Biochemist: The target is an AbiEi antitoxin C-terminal domain-containing protein, with this sequence: MFGIRKEWIEEAQINITDKEKTIIDCLDIPQYCGGIIEVAKALKNNKFDRKKLENYAQRIGNSGVLRRLGYLYELLNIKIKLPKLNIRNYLLLDPTMPKKGPESAKWRLIINLDEKVLGEFE

The starting minibinder is: SRERRRRRYLRRILRAARAELRRRGLDPDEYDIDHLRLILHPDPDSPTGALAAMVDVRKDGKTIRLLLSKADILAVDDDDD

Computed backbone of the complex, before any changes:
């Protein structure tokens, strides 16, 4: 198990995700995390350890995480080191939104989220 | 401080998990908290979104995953005695 830390809270030792793992989990299961807009908002407005993000994205075993993270960082003009993807199938950028939008051949994503919406969050 | 506020919010999450177990007719004292996953949640008043939680609780080798919204977490201060 990775991206967790043990803390004592009210007499219990609890395994808690760090902030980079929260981002990765939300890229993995966007429907439980307010969709990809909330991830983009968090990436734009906070500092994250990029080495942790790179490591966690590779370890979680879901290429959708790698594709979504890579796309979002390109959109935010932030450099991140991710492995090359040899994947032919397309996924939705945001599985909580309708299947409609242009394709990103680089990331094998259907961009079903208006990129202008990212600017509305500050 | 930011760390003090964070620990207070984590305590609220644990209390909200216990309240949810009680709402389901279960005895929280019979369960152990296994994992707490902080997740993003929409909040128009927050530039980063609000944190919500998925809390895994365990009894006799069986695990239940509780999904707690920000509203669930903030509500417990009035009722957690």
């Amino acid at each position: 198990m990775f991206g967790i830390r043990k803390e004592w809270i009210e007499e219990a030792q609890i395994n808690i995700t760090d902030k980079e793992k929260t981002i990765i989990d939300c890229l993995d299961i966007p429907q439980y995390c307010g969709g990809i807009i909330e991830v983009a908002k968090a990436l734009k407005n906070n500092k994250f350890d990029r080495k942790k993000l790179e490591n966690y994205a590779q370890r979680i075993g879901n290429s959708g995480v790698l594709r979504r993270l890579g796309y979002l960082y390109e959109l935010l003009n932030i450099k991140i080191k991710l492995p090359k993807l040899n994947i032919r199938n397309y996924l939705l950028l945001d599985p909580t939104m309708p299947k409609k939008g242009p394709e990103s051949a680089k990331w094998r994503l259907i961009i079903n989220l208006d990129e202008k919406v990212l600017g509305e969050f500050e | 401080s930011r760390e003090r506020r964070r620990r207070r919010y984590l305590r609220r999450i644990l209390r909200a998990a216990r309240a949810e177990l009680r709402r389901r007719g279960l005895d929280p004292d019979e369960y152990d908290i296994d994992h707490l996953r902080l997740i993003l949640h929409p909040d128009p008043d927050s530039p980063t979104g609000a944190l919500a939680a998925m809390v895994d609780v365990r009894k006799d080798g069986k695990t239940i995953r509780l999904l707690l919204s920000k509203a669930d977490i903030l509500a417990v201060d009035d009722d957690d005695d």

Structural biologist: Every structure and binding effect here is a prediction, presumably a reasonable guess, and none is measured.

Biochemist: What does the binder swap Leu36→Ala do?

Structural biologist: Computed binding goes down. Leu36, in the binder's first strand, rests against target Ile16 and makes backbone hydrogen bonds with target Asn15 and Thr17. With alanine, the binder cannot be placed reliably, suggesting that backbone pairing needs support from a larger nonpolar side chain.

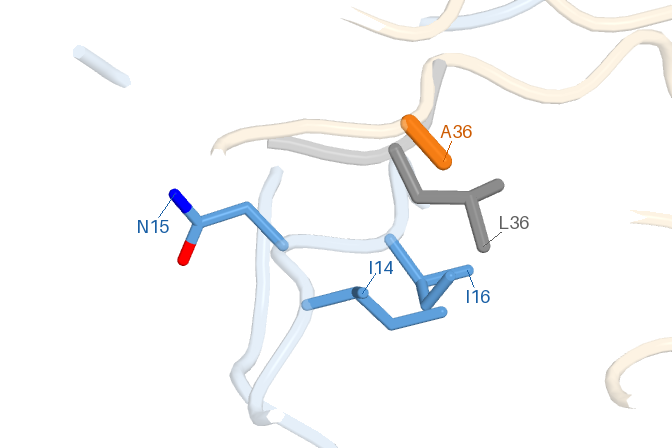
Leu36→Ala, with the old side chain gray, the new one orange, and target Ile14, Asn15 and Ile16 blue. In every panel, a dashed line is a polar contact in that particular model; the description keeps to bonds found in a majority of the models.

Biochemist: What about Arg6→Gln + Arg11→Met + Arg37→Phe + Leu67→Val?

Structural biologist: Computed binding goes down, leaving no trustworthy arrangement. In the baseline, binder Arg6 forms a salt bridge with target Glu7, which glutamine cannot reproduce. The other three touch target Ile9, Glu10, Thr17 and Tyr32, so any swap could contribute.

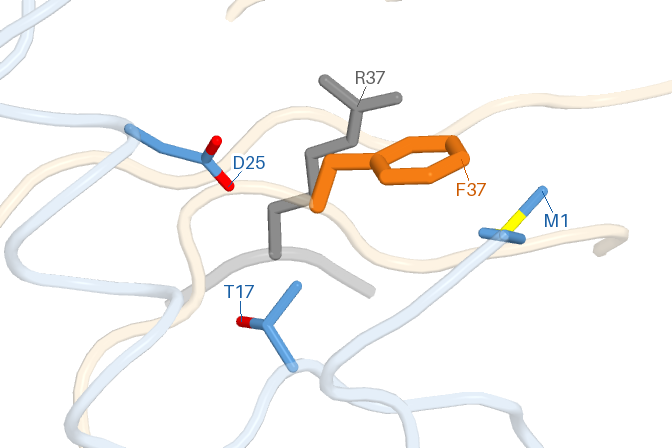
Arg37→Phe, with target Met1, Thr17 and Asp25.

Biochemist: And Asp43→Asn + Ala50→Phe + Met54→Ile?

Structural biologist: Again computed binding goes down. The binder shifts, and its loop residue Asn43 hydrogen-bonds to target Asn46. Meanwhile its first helix loses contacts with target Ile9, Ile16 and Glu10, which may outweigh the loop's gains.

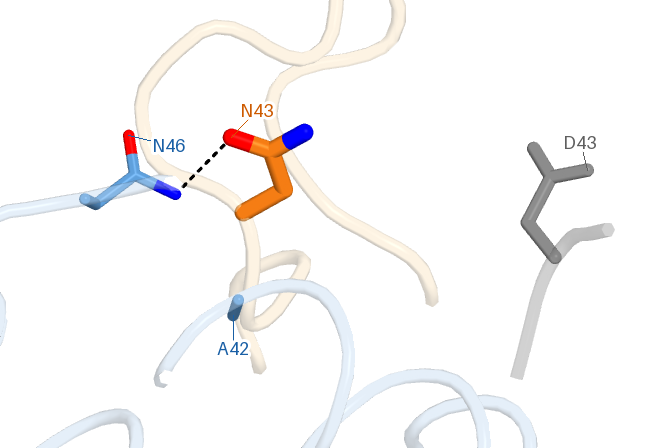
Asp43→Asn near target Ala42 and Asn46, with the old binder laid onto the new pose.

Biochemist: What does Met54→Ile do alone?

Structural biologist: Computed binding stays about level, so the starting design remains the baseline. Methionine in the binder's second strand lies against target Ile29 and Tyr32, whereas isoleucine only grazes the former. That packing seems dispensable.

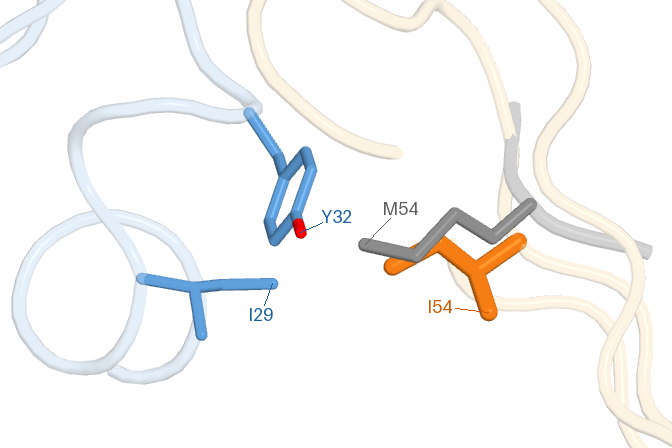
Met54→Ile, with target Ile29 and Tyr32.

Biochemist: How does His35→Ser + Leu36→Gln + Pro47→Asn fare?

Structural biologist: Computed binding goes down sharply, and the binder's placement becomes uncertain. Serine removes the ring lying against target Met1 and Asn15, while glutamine puts a polar group where leucine meets target Ile16. Both plausibly weaken the strand's packing.

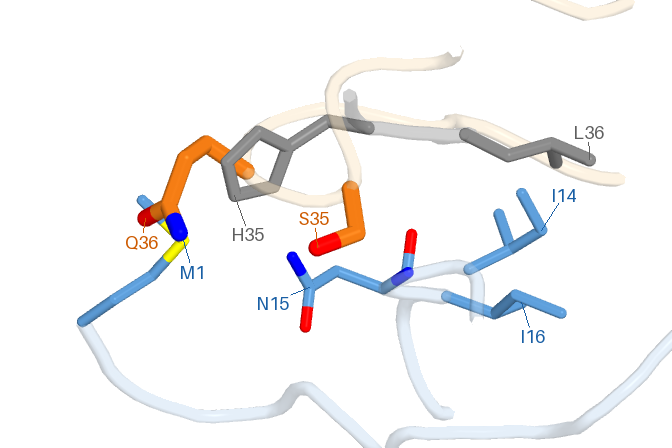
Leu36→Gln + His35→Ser, overlaid on the baseline pose, with target Met1, Asn15 and Ile16.

Biochemist: And Arg6→Lys + Leu10→Glu + Leu40→Asp + Gly49→Asn?

Structural biologist: Computed binding goes far down, with no dependable pose. In the baseline, binder Leu10 covers target Ile9 and Ile16, and binder Leu40 nestles among target Cys26, Glu38, Val39 and Ala42. Burying carboxylates there is probably costly, especially beside a glutamate.

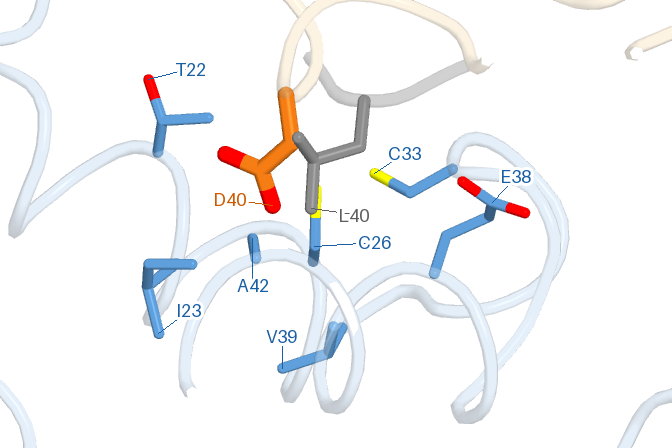
Leu40→Asp, overlaid on the baseline pose, with target Cys26, Glu38, Val39 and Ala42.

Biochemist: What about Ile33→Val + Ile39→Leu + Met54→Ile?

Structural biologist: Computed binding goes up, and this variant becomes the baseline. Binder Val33 keeps the contact with target Ile14, while Leu39 in the binder's loop reaches target Cys26 as well as Cys33. Binder Leu40 adds target Thr22, and binder Leu51 gains packing and a backbone hydrogen bond with target Tyr32. A better-seated loop may explain the gain, though no single swap can take the credit.

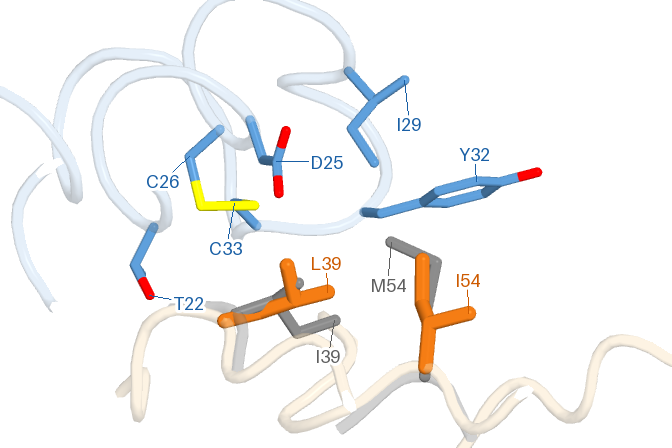
Ile39→Leu + Met54→Ile, with target Cys26, Ile29, Tyr32 and Cys33.

Biochemist: And His35→Asp + Leu36→Phe + Pro42→Trp + Leu51→Gln?

Structural biologist: Computed binding goes down steeply. Phenylalanine touches target Ile14 and Ile16 but loses the backbone bond to target Thr17, perhaps because its bulk disturbs strand pairing. Binder Gln51 also lets go of target Tyr32, and binder Asp35 lacks histidine's packing against target Asn15.

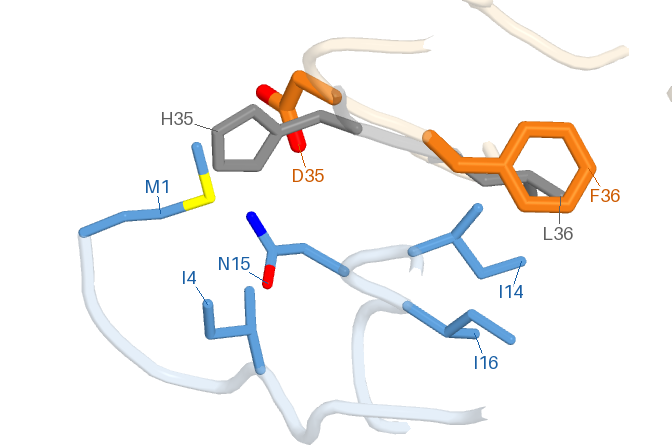
Leu36→Phe + His35→Asp, with target Met1, Ile14, Asn15 and Ile16.

Biochemist: What happens with Leu36→Ile + Ala50→Ser + Arg58→Thr?

Structural biologist: Computed binding is essentially unchanged, so the baseline stands. Isoleucine keeps both backbone bonds and leans on target Ile14 instead of Ile16, apparently a fair exchange. Binder Ser50 only brushes the target, and binder position 58 has no lasting contact either way.

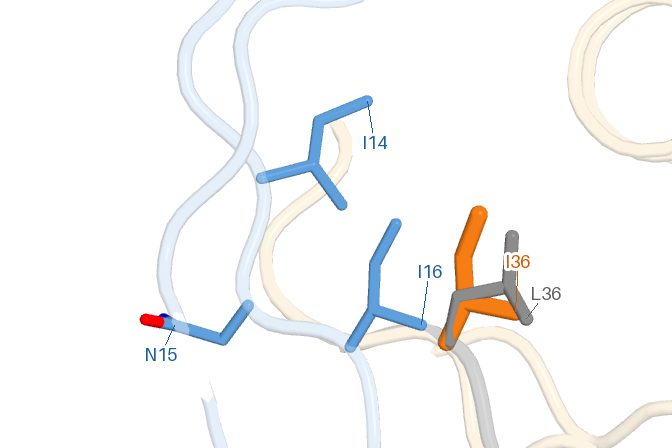
Leu36→Ile, with target Ile14, Asn15 and Ile16.

Biochemist: And Glu3→Lys + Arg7→Gln + Leu36→Ile + Pro42→Arg?

Structural biologist: Computed binding goes up, and all four swaps enter the baseline. Replacing binder Glu3 removes a negative charge near target Glu7. Binder Gln7 gives up a salt bridge to that glutamate but still bonds to the backbone of target Trp8. Isoleucine now touches both target Ile14 and Ile16, while binder Arg42 makes only glancing contact. Less repulsion and broader packing are plausible contributors.

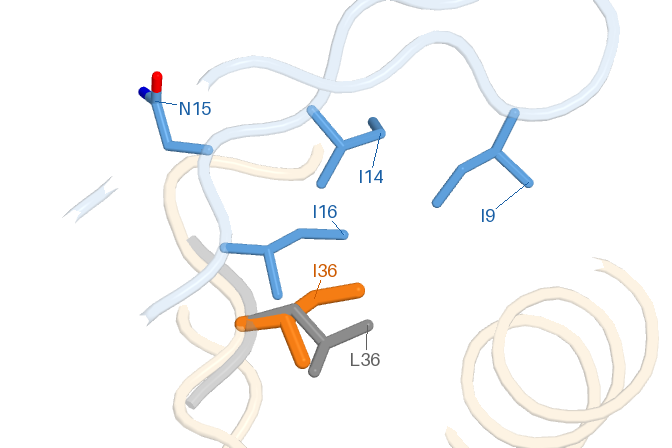
Leu36→Ile, with target Ile9, Ile14, Asn15 and Ile16.

Biochemist: How about Arg11→Glu + Leu40→Ala + Pro47→Gly?

Structural biologist: Here computed binding goes down a long way. Alanine probably cannot fill leucine's site among target Thr22, Cys26, Glu38, Val39 and Ala42. Binder Glu11 also brings a like charge beside target Glu10, and glycine loses proline's contact with target Gly34.

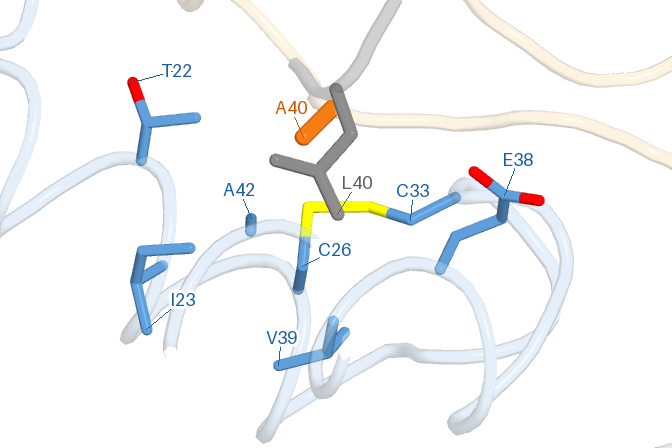
Leu40→Ala, with target Thr22, Cys26, Glu38 and Val39.

Biochemist: And Arg6→Tyr + Gln7→Arg + Leu51→Val?

Structural biologist: Computed binding goes down. Tyrosine trades the salt bridge with target Glu7 for packing and a hydrogen bond to target Arg5, and binder Ile36 slips off target Ile16. The other two swaps preserve their contacts, so the lost charge pair is one possible cause.

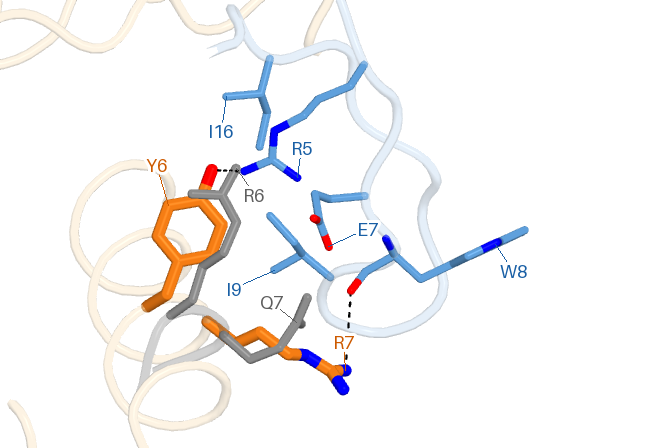
Arg6→Tyr + Gln7→Arg, with target Arg5, Glu7 and Trp8.

Biochemist: What does Asp34→Thr do?

Structural biologist: Computed binding goes up, making this the baseline. The binder's first strand gains a backbone-to-backbone hydrogen bond with target Asn15. Binder His35 now bonds to that asparagine too, and binder Leu14 reaches target Ile14, although binder Ile36 loses target Ile16. Threonine's branched side chain favors an extended backbone, so it may help by steadying the strand.

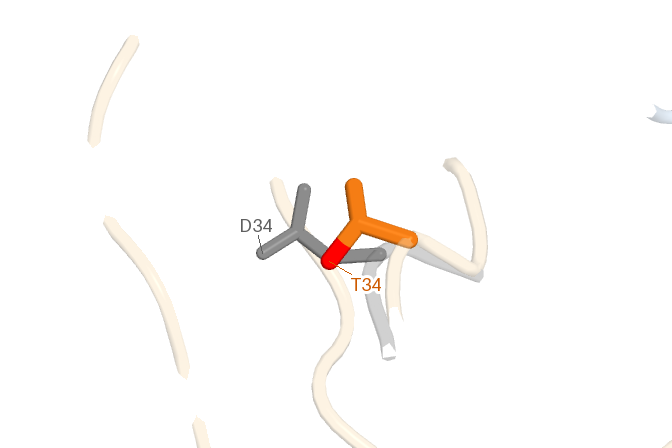
Asp34→Thr, with no target residue close enough to draw.

Biochemist: And Gln7→Tyr + Leu10→Met + Ile36→Thr + Arg37→Asn?

Structural biologist: Computed binding goes down heavily, and no reliable complex emerges. Threonine brings a hydroxyl where isoleucine meets target Ile14, and asparagine shortens a side chain lying along target Met1 and Thr17. Poorer strand packing is plausible, but the two helix swaps could also matter.

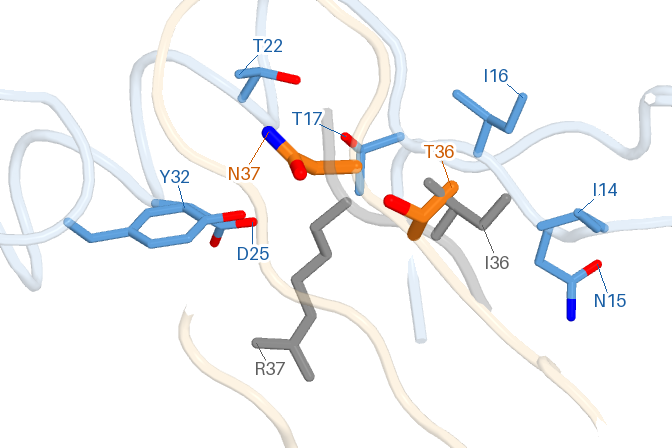
Ile36→Thr + Arg37→Asn, with target Ile14, Asn15, Ile16 and Thr17.

Biochemist: What about Arg6→Gln + Arg15→Tyr + Thr34→Ala + Asp56→Leu?

Structural biologist: Computed binding goes far down. The binder's helix loses its salt bridges to target Glu7 and Glu10, and new hydrogen bonds to both apparently fail to compensate. Backbone pairing also weakens, between binder position 34 and target Asn15 and between binder Leu51 and target Tyr32.

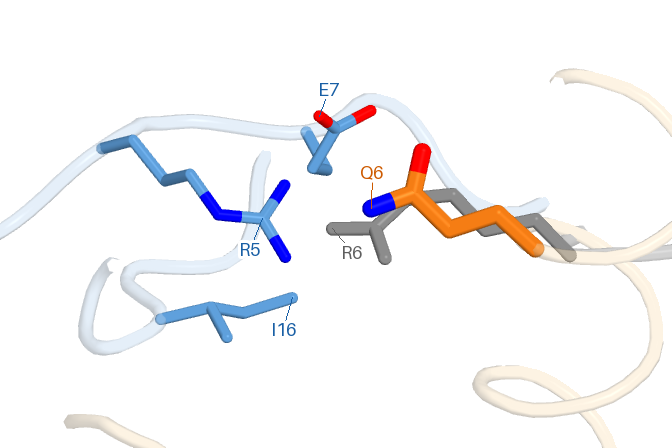
Arg6→Gln, with target Arg5, Glu7 and Ile16.

Biochemist: And Arg6→Lys + Arg37→Leu + Leu40→Val + Gly49→Glu?

Structural biologist: Computed binding goes down sharply. Valine may be too short for leucine's site by target Cys26 and Val39, and glutamate may constrain the binder's loop near target Gln31 and Tyr32. Without a credible pose, the contacts cannot settle the cause.

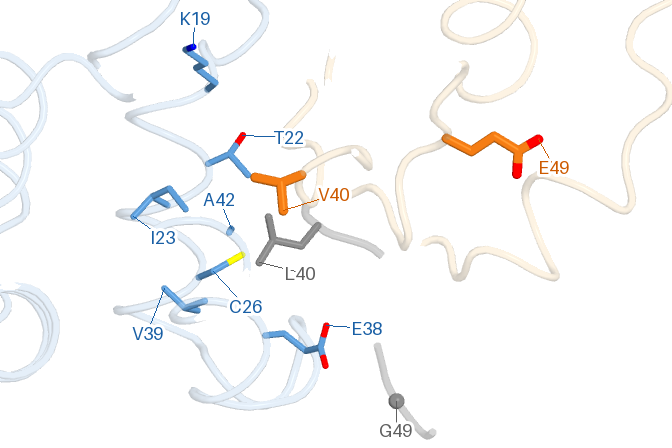
Leu40→Val + Gly49→Glu, overlaid on the baseline pose, with target Thr22, Cys26, Glu38 and Val39.

Biochemist: Which design comes out best?

Structural biologist: The one carrying Glu3→Lys + Arg7→Gln + Ile33→Val + Asp34→Thr + Leu36→Ile + Ile39→Leu + Pro42→Arg + Met54→Ile. Computed binding goes far up from the start, and the interface is confidently predicted. Its sequence is: SRKRRRQRYLRRILRAARAELRRRGLDPDEYDVTHIRLLLHRDPDSPTGALAAIVDVRKDGKTIRLLLSKADILAVDDDDD

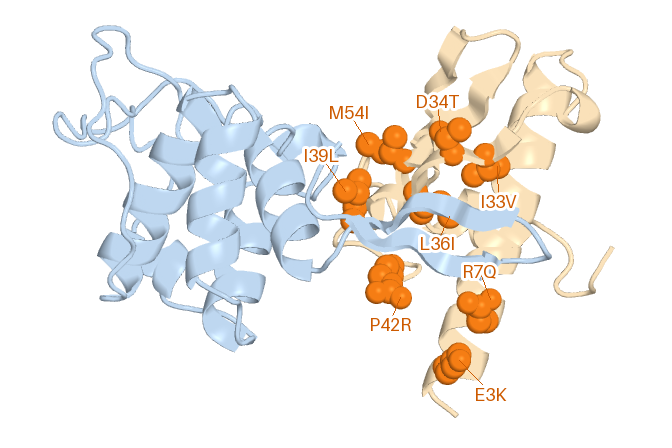
The final complex, with the target pale blue, the binder pale orange and side chains differing from the start as orange spheres.

Biochemist: So what does this target want from a binder?

Structural biologist: The predictions favor a strand paired with target Asn15 and Thr17. Along that binder strand, they favor threonine at 34, the only gain traced to one swap, and leucine or isoleucine at 36, with His35 and Arg37 retained. In the binder's loops, leucines at 39 and 40 cover the patch around target Cys26, and a nonpolar residue at 51 meets target Tyr32. The binder's helix supplies Leu10 and Leu14 for the target's isoleucines, and Arg6 and Arg15 for target Glu7 and Glu10.

They disfavor tiny, polar or aromatic residues at binder position 36, shorter or charged ones at 40, acidic residues facing those target glutamates, and loss of the Arg6 and Arg15 salt bridges. Most of these preferences come from combined swaps, so each is tentative.